The target is an archaeal GYD family protein: MARYVILSDLTDEGAKTLKKNPDRVKEVNTELKNMGIDVLDQYIVLGDFDFLTIVDCESEKMILKAIVEQLSRGSIKTRTYRIIPVNQFIESLK

The starting design is a 64-residue minibinder: SERQLVQEALDIAEDHVRNNPEVSVATLREIMDELVQFLSGFYPGSRLVKELIEKFEAILKARQ

Modelled complex:
């Protein structure tokens, strides 16, 4: 089980879709869950990008597949990073 | 392992190209750039990731 942060930007098409159907955010999270990617937290960001999503997943392969699925829809662009809880990192240095 | 994950990324990208003949070169480039960004975070300076980039460029060129 590893943790990732997904930073997302709505495309013009994604923004139009979200305005017409705000529940699309929940639908996307359900699609991730069905791929084995558990959404732990999600935030709207008031700044240079639109969503910050924190997920857990046991499979790097599924993260790669999620990248392809999300970008192929044309509604968002993502940047995905492996993240490590600070306390876990601190313990690894002892 | 690095080799296994890089190979999985190549396999996933090739499968997507094969199964989605209508997808634009621009969209494919975005997908491939994100896959490389993700792998480069795991394996900074990786020779295997650099080889993947070359394979991705060949796929994109063939699609044009």
């Amino acid at each position: 089980m590893a943790r990732y942060v997904i930073l997302s930007d709505l495309t013009d098409e994604g923004a139009k879709t979200l305005k017409k159907n705000p529940d699309r955010v929940k639908e996307v999270n359900t699609e991730l869950k069905n791929m084995g990617i558990d959404v732990l937290d999600q935030y709207i960001v008031l700044g240079d990008f639109d969503f910050l999503t924190i997920v857990d997943c046991e499979s790097e392969k599924m993260i790669l597949k999620a990248i392809v699925e999300q970008l192929s829809r044309g509604s968002i662009k993502t940047r995905t990073y492996r993240i490590i809880p600070v306390n876990q990192f601190i313990e690894s240095l002892k | 392992s690095e080799r296994q994950l890089v190979q999985e990324a190549l396999d996933i990208a090739e499968d997507h190209v094969r199964n989605n003949p209508e997808v634009s070169v621009a969209t494919l480039r975005e997908i491939m750039d994100e896959l490389v960004q993700f792998l480069s975070g795991f394996y900074p300076g990786s020779r295997l990731v650099k080889e993947l980039i070359e394979k991705f460029e060949a796929i994109l060129k063939a699609r044009q």

The site pairs a helical surface of the target with neighbouring strands. The helical part offers a hydrophobic patch of I63, L64, I67, V68 and L71, bordered by E60, K61, K65 and S72, while the strands contribute Y4 and the stretch from K77 to R82. The binder lays its first helix against the helical part, and its second helix spans both the patch and the strands. All structures and binding effects described here are computed estimates that experiments would have to confirm.

## Candidate 1: H16M

H16M, in the binder's first helix, underperforms the starting design in silico. The histidine rests against target V68, whereas methionine only grazes it. Greater hydrophobicity is evidently not enough here, perhaps because a flat ring covers the valine more steadily than a flexible chain. The starting design remains the current lead.

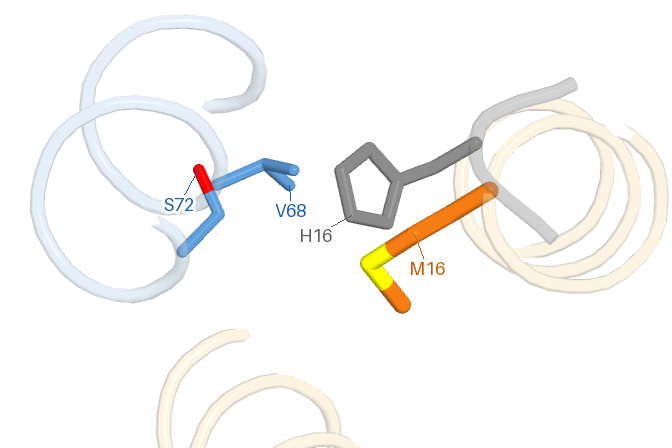
H16M near target V68 and S72, with the old side chain in gray, the new one in orange and target residues in blue. These views use one predicted model apiece and draw its polar contacts as dashes; the discussion ignores those that don't recur across predictions.

## Candidate 2: E30Q

E30Q, in the second helix, is predicted to be neutral. The glutamate forms a salt bridge with target K77, and the uncharged glutamine makes only glancing contact with K77 and L71. The bridge seems to add little, as often happens when charged groups can interact with water instead. The current lead keeps E30.

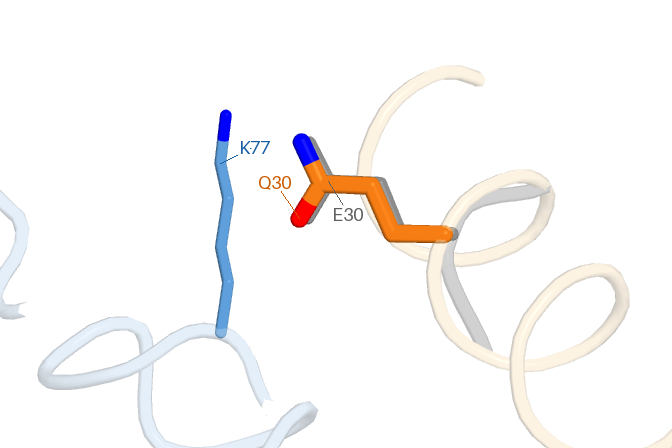
E30Q beside target K77.

## Candidate 3: E34Y

With E34Y, in the middle of the second helix, the modelled interaction gets much weaker. The glutamate lies along target I67, L71 and R79 and hydrogen-bonds to the backbone of R79 and T80. The tyrosine variant cannot be placed reliably, so its contacts are unknown. A bulky ring probably cannot reproduce the fit of a slim chain whose tip accepts backbone hydrogen bonds. E34 stays.

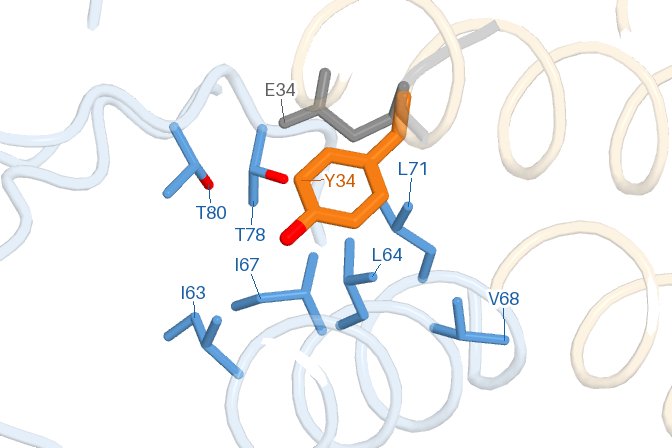
E34Y among target I63, L64, I67, V68, L71, T78 and T80.

## Candidate 4: E8V

The first-helix substitution E8V is predicted to be deleterious and is not kept. Both side chains touch target K61, so the contacts do not explain the difference. Valine may suffer from lacking a negative charge near the lysine, or from being a poorer helix former.

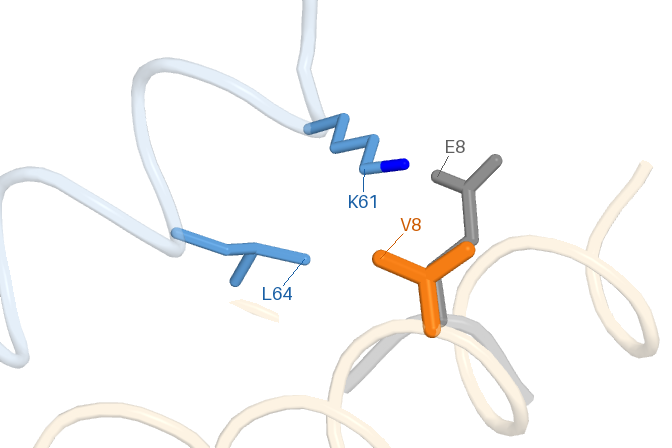
E8V with target K61 and L64.

## Candidate 5: V23Q

V23Q, in the loop between the first two helices, outperforms the current lead in silico by a wide margin. The valine has no persistent contact with the target. Glutamine reaches target S72, resting against it and hydrogen-bonding to its backbone. Its extra length and terminal amide plausibly let the loop fasten this edge of the interface. V23Q is carried forward in the current lead.

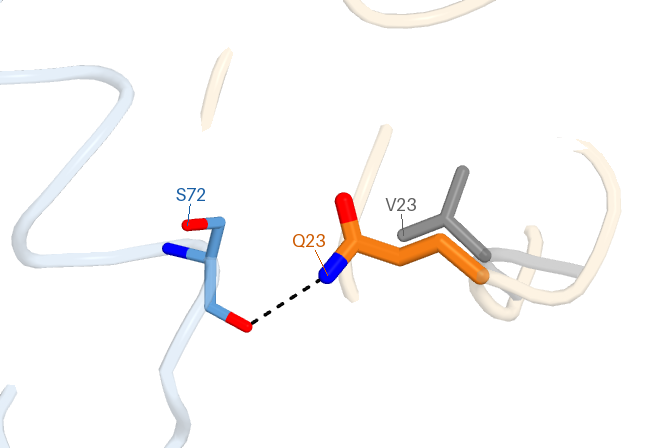
V23Q next to target S72.

## Candidate 6: I12L

I12L, in the first helix, leaves the modelled interaction essentially unchanged. Isoleucine contacts target L64, K65 and V68, and leucine keeps L64 and K65 but lets go of V68. Meanwhile binder L5, E8 and E30 gain packing against target K61, L64 and K77, respectively. These adjustments may offset the loss, and the current lead retains I12.

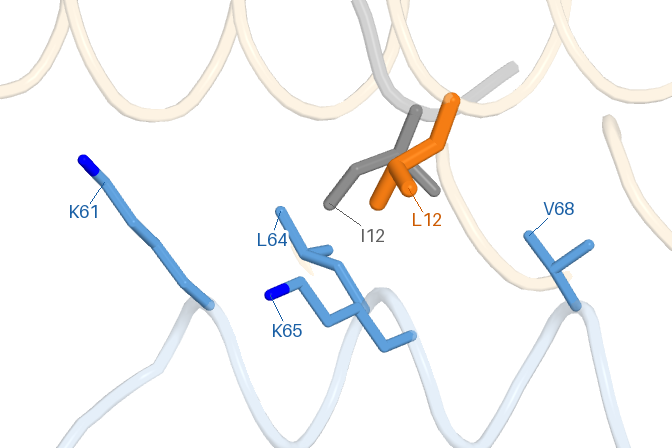
I12L with target K61, L64, K65 and V68.

## Candidate 7: F42L

At the end of the second helix, F42L is predicted to be beneficial. The phenylalanine touches target Y4, E60 and R82 in the starting design, but only R82 in the current lead. Leucine preserves that contact, and binder E30 gains packing against target K77. So small a change does not clearly account for the gain, though the smaller side chain may fit more easily beside the arginine. The current lead now carries V23Q+F42L.

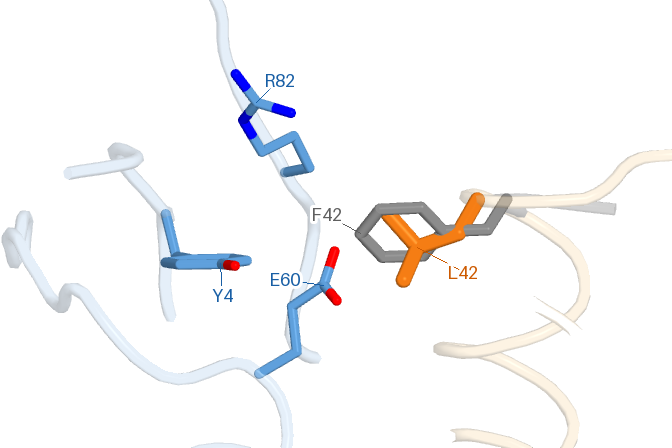
F42L near target Y4, E60 and R82.

## Candidate 8: F38H

F38H, in the second helix, performs about as well as the current lead in silico. The phenylalanine sits between the target's helix and strands, against Y4, I63, L64, I67 and T80. Histidine keeps all of these but L64 and adds a hydrogen bond to the T80 backbone, while binder A9 also loses touch with target L64. The polar ring appears to trade some hydrophobic packing for a hydrogen bond at little net cost. F38 is retained.

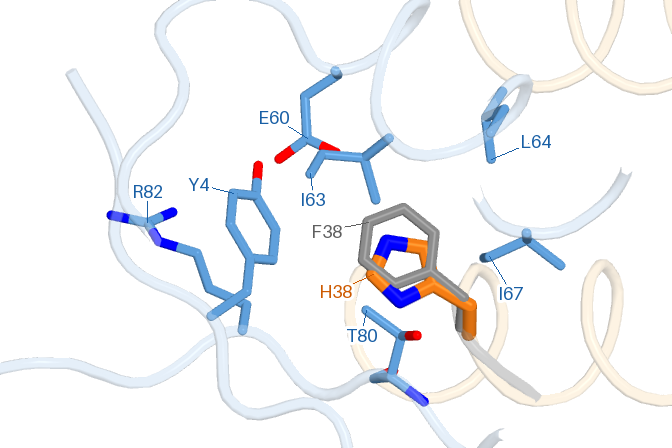
F38H among target Y4, E60, I63, L64, I67, T80 and R82.

## Candidate 9: Q37N

The prediction for Q37N, also in the second helix, is neutral. In the current lead, glutamine leans on target Y81 and hydrogen-bonds to it. Asparagine, a methylene shorter, only brushes target R79, T80 and Y81. That the bond can go without a penalty suggests it contributes little, and the substitution is not adopted.

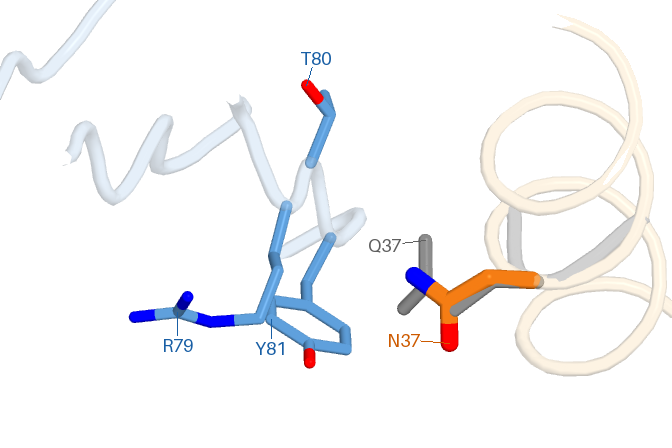
Q37N alongside target R79, T80 and Y81.

## Candidate 10: L42K

When L42K puts a positive charge at the end of the second helix, the modelled interaction gets weaker. Leucine lies against target R82, whereas lysine turns to target E60 and forms a salt bridge. Binder A9 also loses its contact with target L64. The new ion pair apparently does not repay the lost packing, and the nearby arginine may disfavor another cation. L42 stays.

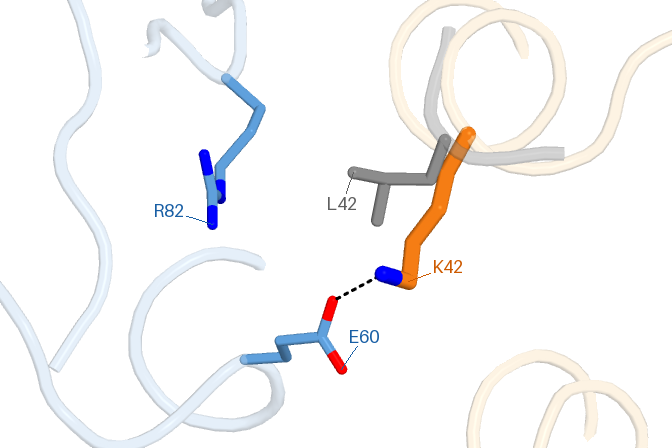
L42K with target E60 and R82.

## Candidate 11: E30D

E30D, in the second helix, matches the current lead in silico. Aspartate keeps the salt bridge to target K77 but lacks the glutamate's packing against it. Binder E34 gains a hydrogen bond to target T80 and loses contact with L71, and binder Q37 loses its hydrogen bond to target Y81. Side-chain length seems to matter little at this position, and the current lead is unchanged.

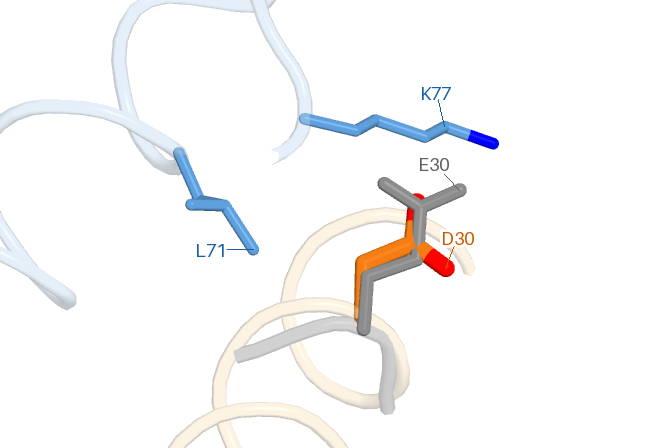
E30D near target L71 and K77.

## Candidate 12: F38S

F38S, in the second helix, is predicted to be strongly deleterious. Where phenylalanine fills the space among target Y4, I63, L64, I67 and T80, serine loses I63 and scarcely reaches the rest. Binder A9 separates from target L64, but it also does so with the neutral F38H. The likelier cause is therefore the missing ring: this pocket seems to accept some polarity provided it stays filled. F38 remains in place.

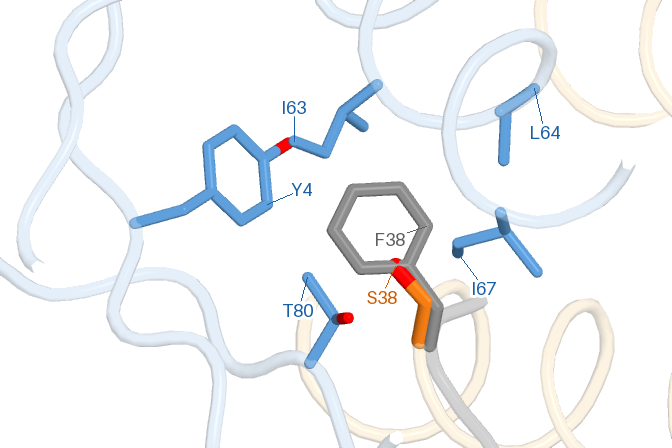
F38S among target Y4, I63, L64, I67 and T80.

## Candidate 13: Y43K

With Y43K, in the loop after the second helix, the modelled interaction holds steady. Tyrosine only skims target E60, and lysine makes no lasting target contact despite its complementary charge. Binder L5 loses contact with target L64 without an evident cost. The position looks peripheral, and the substitution is not kept.

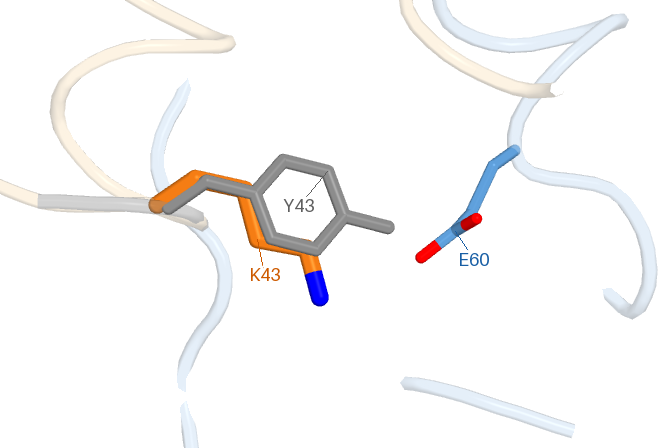
Y43K beside target E60.

## Candidate 14: A9L

In the first helix, A9L substantially underperforms the current lead in silico. Alanine and leucine both touch target L64, but the surroundings change. Binder E8 and I12 lose contact with target K61 and V68, respectively, and binder Q37 loses its hydrogen bond to target Y81, although binder E34 gains hydrogen bonds to target T78 and T80. The larger side chain probably acts as a wedge that shifts the binder on the site. A9 is retained.

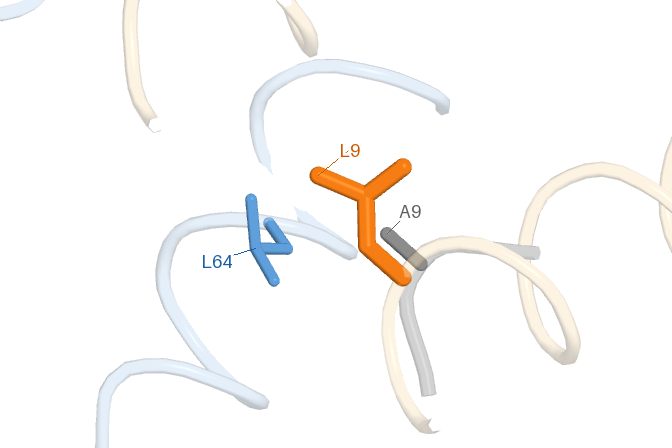
A9L next to target L64.

## Candidate 15: I31L

I31L, in the second helix, makes the modelled interaction much weaker. Isoleucine contacts target V68, L71 and S72, while leucine misses S72. Binder Q23 also loses both its packing and its backbone hydrogen bond there, and binder E34 exchanges target I67 for K77 and T78. The two isomers differ only in branching, so isoleucine's shape may be what holds this region in position for Q23 to reach the target. The current lead keeps I31.

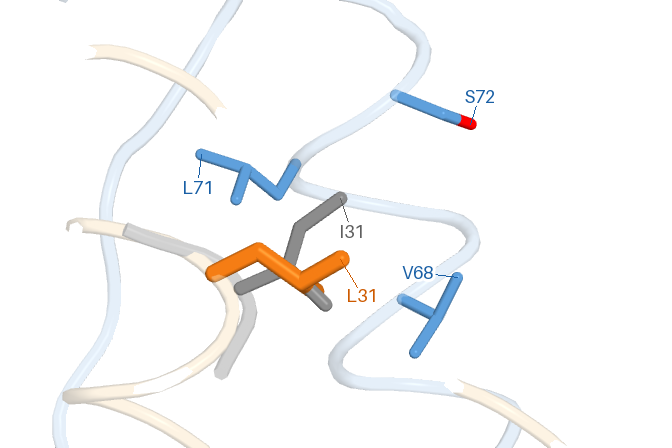
I31L with target V68, L71 and S72.

## Candidate 16: E30I

The second-helix substitution E30I is predicted to be neutral and is not adopted. Glutamate's packing and salt bridge with target K77 give way to a hydrophobic contact with target L71. Together with E30Q and E30D, this suggests that the position needs neither a charge nor a particular shape.

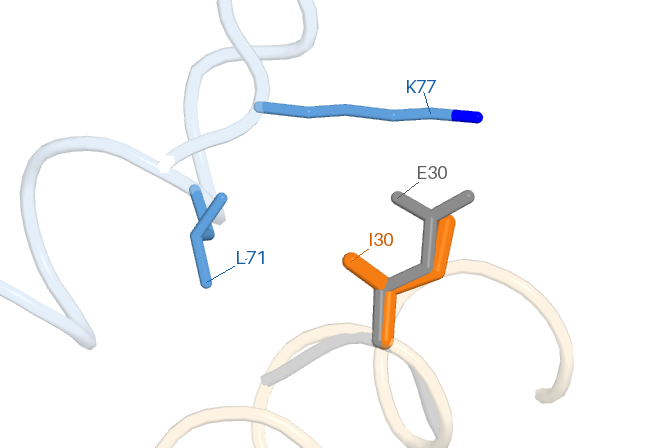
E30I near target L71 and K77.

## The resulting design and the target's preferences

The best design of the series carries V23Q+F42L. It far outperforms the starting design in silico, and its interface is predicted with confidence.

Its sequence is: SERQLVQEALDIAEDHVRNNPEQSVATLREIMDELVQFLSGLYPGSRLVKELIEKFEAILKARQ

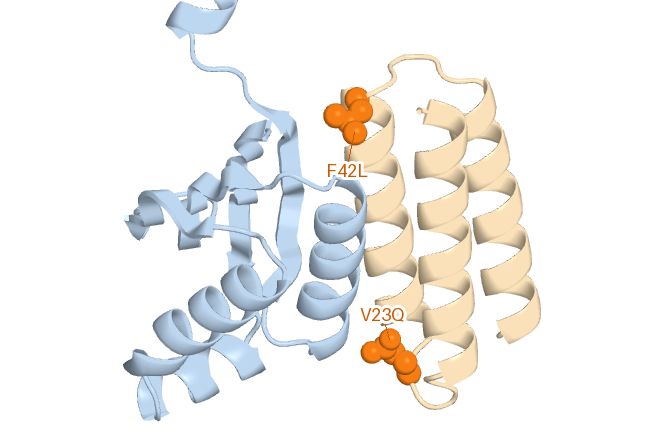
The whole final complex, with the target in pale blue, the binder in pale orange and the V23Q+F42L side chains as orange spheres.

The predictions favor a binder that covers the target's hydrophobic patch with closely fitting side chains. On the binder, that means a ring at 38, either phenylalanine or histidine, isoleucine at 31 and a small residue such as alanine at 9. Position 12 accepts isoleucine or leucine. Binder L5 and L35 also contact the patch, although no candidate tests them.

Around this core, the predictions favor polar side chains that reach the target's backbone: glutamine at 23 for target S72, and glutamate at 34 for target T80. Leucine is preferred to phenylalanine or lysine at binder position 42, histidine to methionine at 16, and glutamate to valine at 8. Positions 30, 37 and 43 tolerate the substitutions tried, and a salt bridge at the rim is no guarantee of a predicted gain. The changes to avoid most, by these predictions, are adding bulk at 9, altering the branching at 31, putting a large aromatic residue at 34 and removing the ring at 38.